Biochemist: How does a binder grip a surface where greasy side chains lie among acidic ones that prefer to stay in water? That is the problem at this site on a HEAT repeat protein from Listeria fleischmannii.

The target sequence is: MLFRRKSFRSSRSRVSRGLNESDELVRIAAIEIIQEQKDLRQLTKIMELLKNDENELVRCFAGEAIGVLSENLIEFLEERIPFEVDSLALVGIYSSLYKLGRKEYLIPLLTLLKDDYHIMVIRTIIALKEILSLENQDLIFEAITRLKSQDLPVSINDALARCFPENHA

The starting nanobody is: EVQLVESGGGLVQPGGSLRLSCAASDYISNTVFMGWYRQAPGKGREFVAAIFSGGSTRYADSVKGRFTISRDNSKNTVYLQMNSLRAEDTAVYYCAAQPIYSAGKNYWGQGTQVTVSS

Here is the predicted structure of the unmutated complex.
């Protein structure tokens, strides 16, 4: 048990440096680890990534992480919406606003399932699984069932199978 | 589909004021936000101000303290009061709306010219 504490500090330093790497996949991986570890010390850097990162998928993951790492950033998240026209970042922003109690963002999030951009649909499926609850499940399951009835790319079907396996019956 | 019609642009001296109006064809309460953007010659369209469905407002840093966005739900109209105008405020001003049922997509008006010139 004692040896676990020292490994966490070393991992945190590597993860923090990953936020500055030129490869967006490395930045995304760093954001995901920070979110999983709930490392609140990185919150200011995550906020900076949502505002300034050139890559919309990085901004999507940054937006999602804020809803996990903070209870107080509703205004910050809302302020980003006008800057994110037709952007993957809206998946992260809407899902985090919903997690933080702004339930009116469920409908805007659900409409992103209709986007022509397959990555938008995939990120939305994942976000919907993360917010799924007894209160919202009827709306989410209705939208997912409608999506499943379509002739879909393999990548979208894989996301659906992972996040919403057929278990309604 | 939302249709947006701007009015109120014109020529004004530095330090002057203008009020822009944007009438919407759909209820403005059915939007994530309504707002104003502007485009100066040779530049991209930039954010100016937004009013969200819950009434909160947001401004670009360059206009904060000088511009005020507001709405009148009974007239289905959003306004931009522009005070202390400067030459760099010269642009075509566009009204925008992001409907809750078409999230992520903006609908745009045709634009109204604001010119600030001494």
């Amino acid at each position: 048990m004692l040896f676990r504490r020292k490994s966490f500090r070393s991992s945190r330093s590597r993860v923090s440096r990953g936020l500055n790497e030129s490869d967006e996949l490395v930045r995304i991986a760093a954001i995901e680890i920070i979110q999983e570890q709930k490392d609140l010390r990185q919150l200011t850097k995550i906020m900076e990534l949502l505002k300034n990162d050139e890559n919309e998928l990085v901004r999507c993951f940054a937006g999602e992480a804020i809803g996990v790492l903070s209870e107080n950033l509703i205004e910050f998240l809302e302020e980003r919406i006008p800057f994110e026209v037709d952007s993957l970042a809206l998946v992260g922003i809407y899902s985090s606003l919903y997690k933080l109690g702004r339930k009116e963002y469920l409908i805007p999030l659900l409409t992103l399932l209709k986007d022509d951009y397959h990555i938008m649909v995939i990120r939305t499926i994942i976000a919907l699984k993360e917010i799924l609850s007894l209160e919202n499940q009827d709306l989410i399951f209705e939208a997912i069932t409608r999506l499943k009835s379509q002739d879909l790319p393999v990548s979208i079907n894989d996301a659906l199978a992972r996040c919403f396996p057929e278990n309604h019956a | 589909e939302v249709q947006l019609v701007e009015s109120g642009g014109g020529l004004v001296q530095p330090g002057g004021s203008l009020r822009l109006s944007c009438a919407a064809s759909d209820y403005i309460s059915n939007t994530v936000f309504m707002g104003w953007y502007r485009q100066a010659p040779g530049k991209g369209r930039e954010f100016v101000a937004a009013i969200f469905s819950g009434g909160s407002t947001r401004y670009a840093d360059s206009v904060k303290g000088r511009f005020t966005i507001s709405r009148d739900n009974s007239k289905n109209t959003v306004y931009l009061q522009m005070n202390s105008l400067r030459a760099e405020d010269t642009a075509v001003y566009y009204c925008a709306a992001q409907p809750i049922y078409s999230a992520g997509k903006n609908y745009w008006g045709q634009g109204t010219q604001v010119t600030v010139s001494s």

Structural biologist: None of these nanobodies has been made or assayed; structures and outcomes alike are predictions. Numbering is sequential along each chain, with no antibody scheme.

Initially, binder F33 in CDR1 and F52 in CDR2 rest on target I81 and P82, while framework F47 covers target P82 and F83. CDR3 reaches target V85, D86 and Y94.

Biochemist: Is the mutant with F to R at position 33 and F to S at position 52 predicted to bind less well than the start?

Structural biologist: Yes, far less well, with no reliable bound arrangement. Both rings lay against target I81 and P82, and binder F52 also met target E78. A charged chain and a small hydroxyl probably cover that nonpolar patch poorly, though their effects are not separated here.

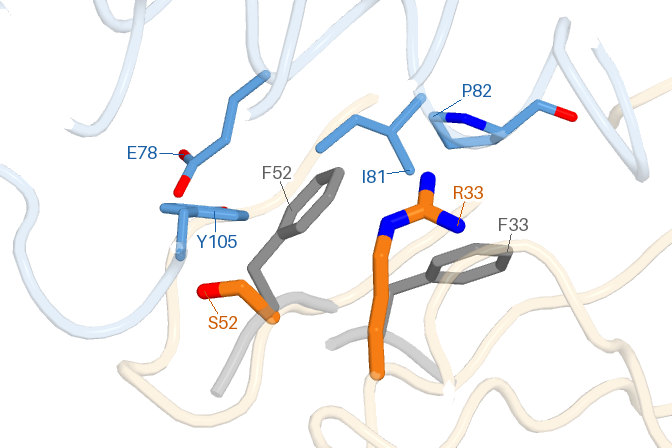
F to R at position 33 and F to S at position 52, overlaid on the earlier pose, with old side chains gray, new ones orange, and target E78, I81, P82 and Y105 blue. Here and below, any dashes link polar atoms that lie close in one sampled model; the text goes by what most predictions agree on, which may be fewer bonds.

Biochemist: Does F to L at position 33, with Y to F at position 101, cost us anything?

Structural biologist: Yes, much predicted binding is lost, and the complex is uncertain. Leucine offers target I81 and P82 no flat ring. Binder Y101 in CDR3 only grazed target T111, so I suspect position 33, without proof.

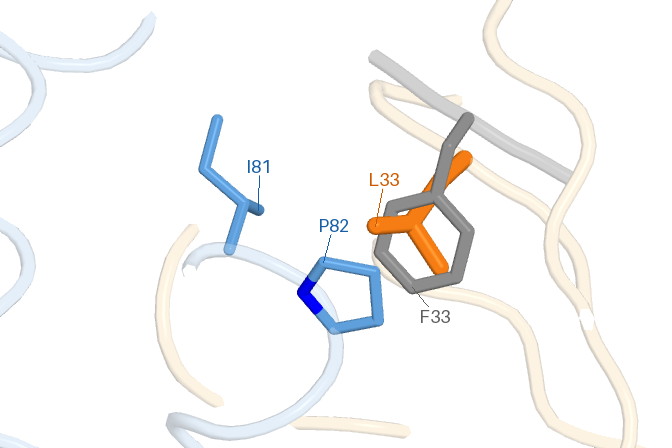
F to L at position 33, beside target I81 and P82.

Biochemist: Better, worse or tie for F to W at position 33 with S to Q at position 102?

Structural biologist: Worse, by prediction. Tryptophan still lies on target I81 and P82, and either residue at binder position 102 just brushes target T111. However, salt bridges from binder R58 to target E79 and binder K105 to target D115 disappear. The larger ring may shift the nanobody.

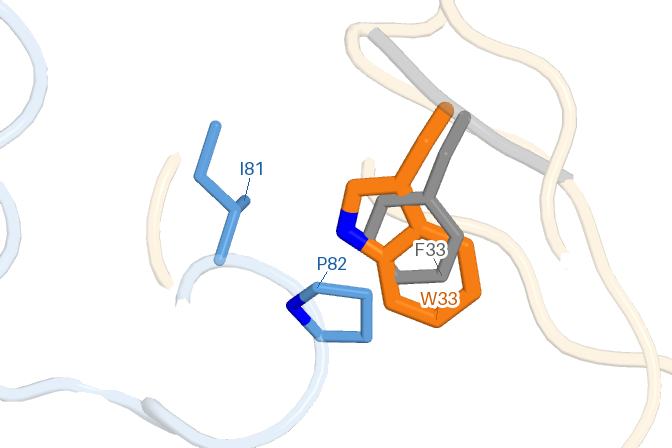
F to W at position 33, beside target I81 and P82.

Biochemist: With F to L at position 52 and Y to F at position 101, does it bind less well?

Structural biologist: Yes, far less well in the model, which finds no convincing placement. The ring against target E78, I81 and P82 is gone, along with a hydroxyl at the interface's edge. This pair alone cannot tell us which matters.

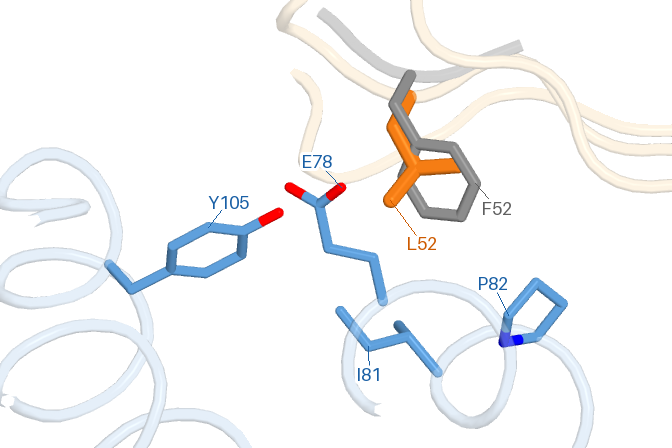
F to L at position 52, near target E78, I81, P82 and Y105.

Biochemist: Is there a cost to V to F at position 32?

Structural biologist: Yes, a large predicted loss. This CDR1 valine nestles against target I81 and P108. A phenyl ring is probably too bulky there, although there is no dependable complex to show a clash.

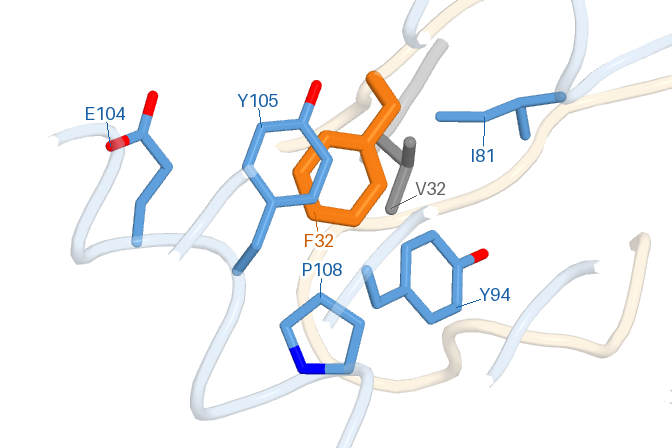
V to F at position 32, among target I81, Y94, E104, Y105 and P108.

Biochemist: How would you tag F to L at position 52 alone?

Structural biologist: Far worse, as computed, with no trustworthy pose. So this loss needs no help from position 101. Leucine is hydrophobic too, which suggests that target E78, I81 and P82 favor the ring's breadth and shape.

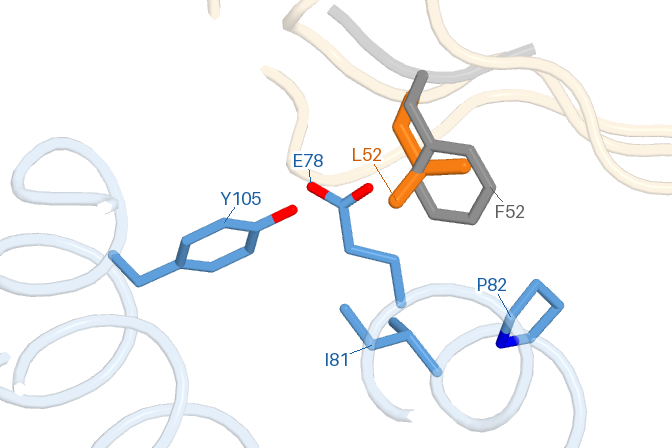
F to L at position 52, with target E78, I81, P82 and Y105.

Biochemist: Does F to V at position 52 weaken binding?

Structural biologist: Yes, greatly, in the prediction, and the placement is again unresolved. Valine is shorter still and probably cannot span target E78, I81 and P82. The starting nanobody remains the running best.

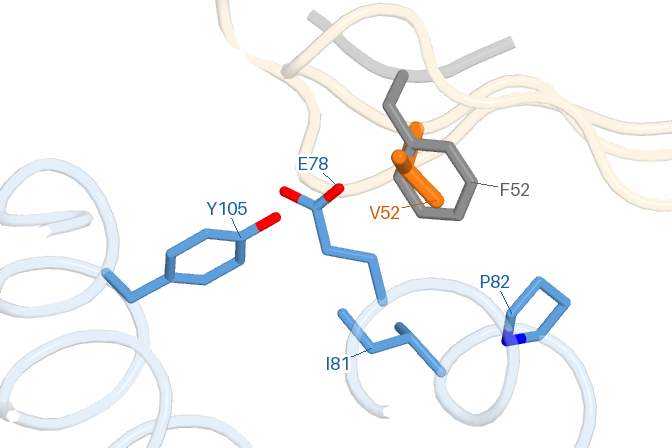
F to V at position 52, near target E78, I81, P82 and Y105.

Biochemist: Does Q to K at position 98 cost us anything?

Structural biologist: No, it gains predicted binding and becomes the running best. The CDR3 glutamine hydrogen-bonded to target Y94. Lysine instead lies against target I81 and hydrogen-bonds to the backbone of target E84, plausibly suiting its hydrocarbon stem and amine tip. The backbone of binder A103 picks up a hydrogen bond to target Y94, although binder K105 loses its salt bridges to target D86 and D115.

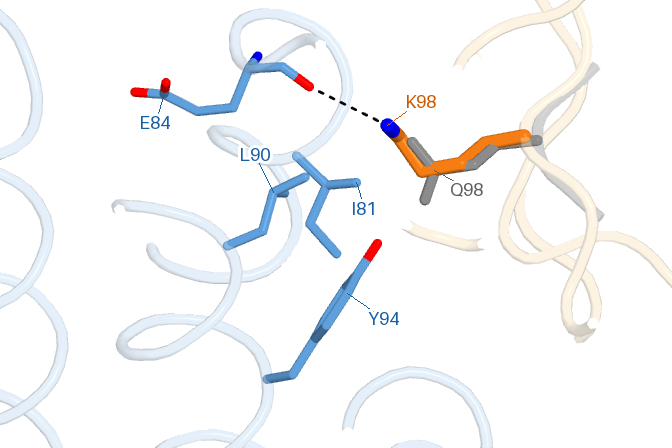
Q to K at position 98, among target I81, E84, L90 and Y94.

Biochemist: Keeping binder K98, is N to Y at position 106 better, worse or a tie?

Structural biologist: Far worse, by prediction, without a credible complex. This CDR3 asparagine only skims target V85 in the running best, so its contacts explain little. There may be no room for a ring.

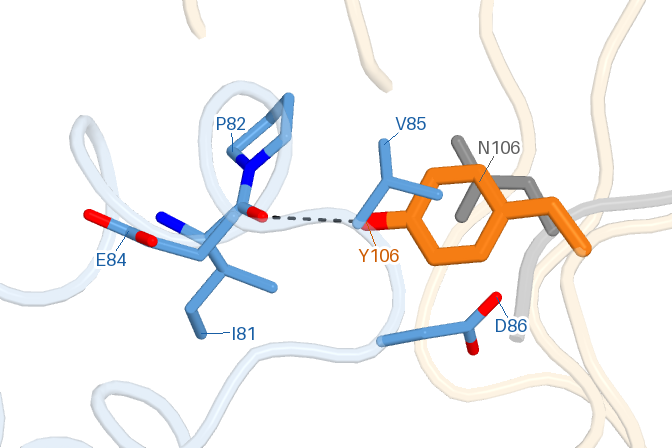
N to Y at position 106, near target I81, P82, E84, V85 and D86.

Biochemist: Does the mutant with N to R at position 106 bind less well than the running best?

Structural biologist: Yes, it is expected to bind far less well, and no clear pose emerges. Acidic neighbors around target V85 might seem to invite arginine, but like tyrosine it is much larger than asparagine, which hints at a size limit.

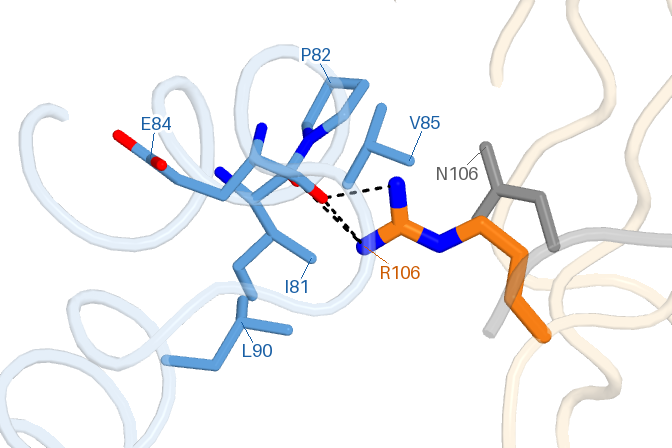
N to R at position 106, near target I81, P82, E84, V85 and L90.

Biochemist: Do we pay anything for F to Y at position 33?

Structural biologist: No, modelled binding improves, and Y33 joins K98 in the running best. The ring stays on target I81 and P82. Binder K98 now hydrogen-bonds to the backbone of target V85, and binder N106 settles against that valine, while the backbone bond between binder G104 and target D86 goes. Tyrosine presumably preserves the phenyl fit; its hydroxyl has no evident partner to explain the gain.

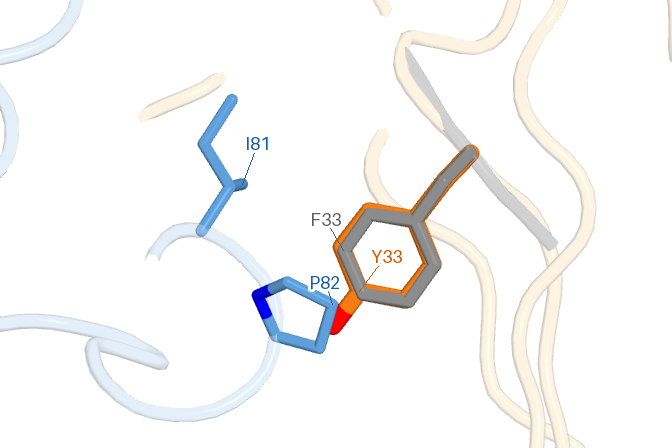
F to Y at position 33, beside target I81 and P82.

Biochemist: What is your tag for V to I at position 32 with A to S at position 103?

Structural biologist: Worse, as predicted. Isoleucine keeps target P108 but trades target I81 for Y94. Binder A103 sat against target Y94 and P108, its backbone hydrogen-bonding to target Y94 and T111; the more polar serine merely brushes T111. Binder S56 loses its hydrogen bond to target E78, and binder K98 lets go of target I81 and V85. Either mutation could be disturbing the fit.

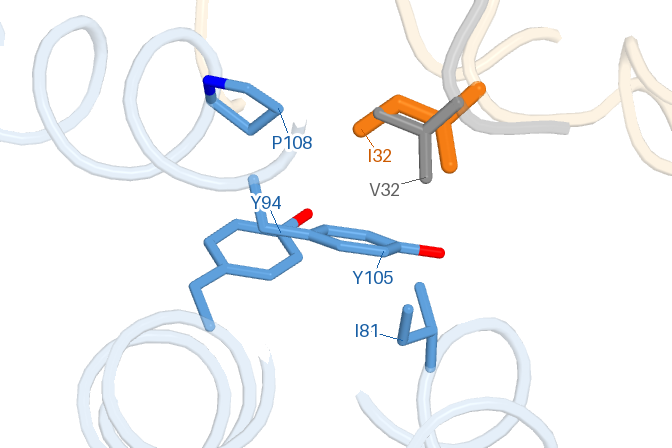
V to I at position 32, among target I81, Y94, Y105 and P108.

Biochemist: Does V to I at position 32 alone bind less well than the running best?

Structural biologist: Yes, far less well in the model, so the serine is not needed for a loss. Isoleucine touches target Y94 as well as I81 and P108. Binder S56 again loses target E78, binder K98 switches from the backbone of target V85 to E84, and binder G104 regains target D86. The extra carbon may displace the nanobody, but these contacts hardly explain so large a drop.

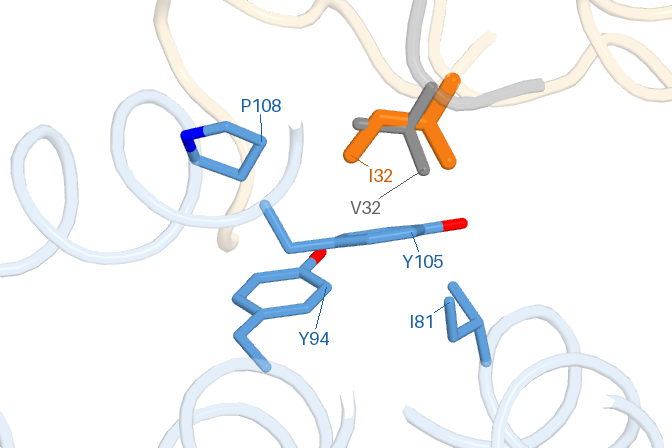
V to I at position 32, with target I81, Y94, Y105 and P108.

Biochemist: Does R to F at position 58, with Y to R at position 101, cost any binding?

Structural biologist: No, predicted binding rises, and both mutations are carried forward. In CDR2, R58 had a salt bridge to target E78 and leaned on E79. Phenylalanine lies across target E75, E78 and E79, probably on their hydrocarbon stems. Binder position 101 exchanges a backbone hydrogen bond to target K114 for packing against target I107. The gain comes despite lost hydrogen bonds from binder S56 and K98, and neither mutation can take sole credit.

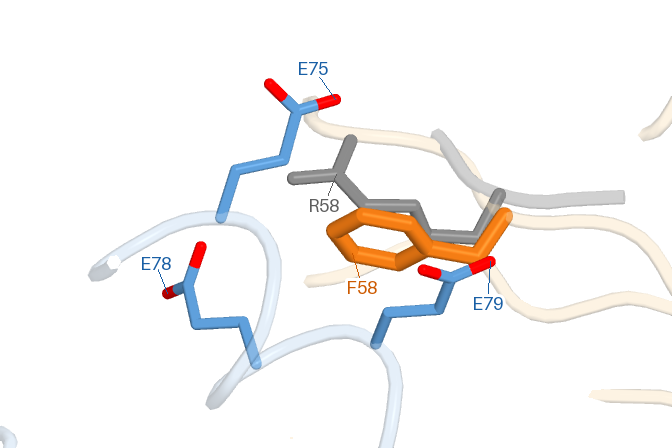
R to F at position 58, beside target E75, E78 and E79.

Biochemist: Better, worse or tie for K to G at position 98 with R to Y at position 101?

Structural biologist: Far worse, as computed. Binder K98 by now only grazes target L90 and Y94, and glycine makes no lasting contact. Tyrosine meets target I107 and T111, but binder I100 comes away from target I107 and P108. Glycine may loosen CDR3, although the reversal at position 101 could contribute.

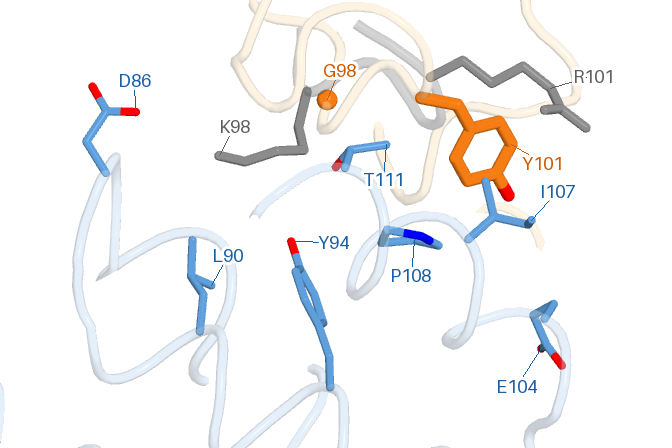
K to G at position 98 and R to Y at position 101, with target D86, L90, Y94, E104, I107, P108 and T111.

Biochemist: With F to H at position 58, does it bind less well?

Structural biologist: No, about as well, by prediction, so the running best keeps F58. Histidine gives up target E75, stays against E79 and hydrogen-bonds to E78, as binder S56 does once more. Polar bonds seem to compensate for reduced packing.

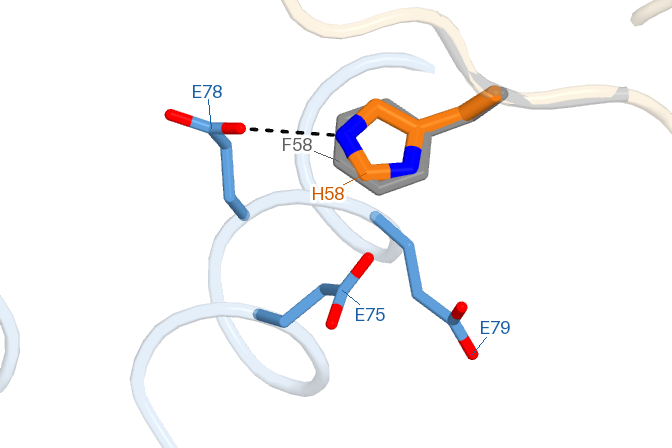
F to H at position 58, beside target E75, E78 and E79.

Biochemist: Which design is best overall?

Structural biologist: The one with F to Y at position 33, R to F at position 58, Q to K at position 98 and Y to R at position 101. It is predicted to bind far better than the start, with a confidently modelled interface.

Its sequence is: EVQLVESGGGLVQPGGSLRLSCAASDYISNTVYMGWYRQAPGKGREFVAAIFSGGSTFYADSVKGRFTISRDNSKNTVYLQMNSLRAEDTAVYYCAAKPIRSAGKNYWGQGTQVTVSS

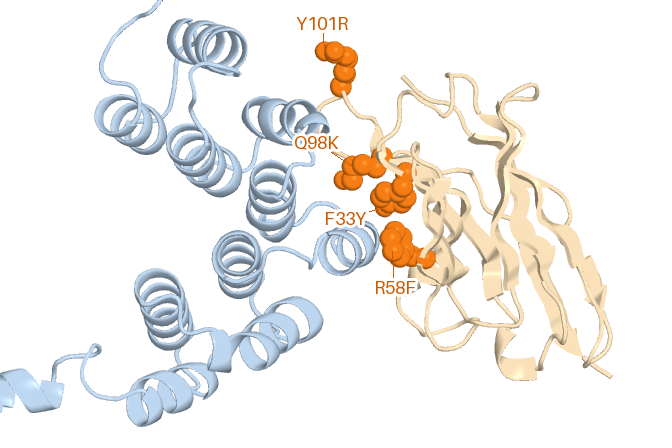
The whole final complex, with the target pale blue, the binder pale orange and side chains that differ from the start as orange spheres.

Biochemist: So what does this target want from a binder?

Structural biologist: The predictions favor aromatic cover around target I81 and P82: tyrosine at binder position 33 and phenylalanine at 52, supported by the unvaried framework Y37 and F47. Against the target's glutamates, binder position 58 takes phenylalanine or histidine about equally. In CDR3 they favor lysine at 98, with binder I100 and R101 against target I107, although arginine's own contribution is not isolated.

They disfavor smaller, nonaromatic residues at binder position 52 and larger replacements for binder V32 or N106. Arginine, leucine or tryptophan at 33 and glycine at 98 also look risky, though each appears only alongside another mutation. Acidic as this site is, predicted binding can improve while salt bridges vanish, so a close fit appears to matter more than pairing every charge.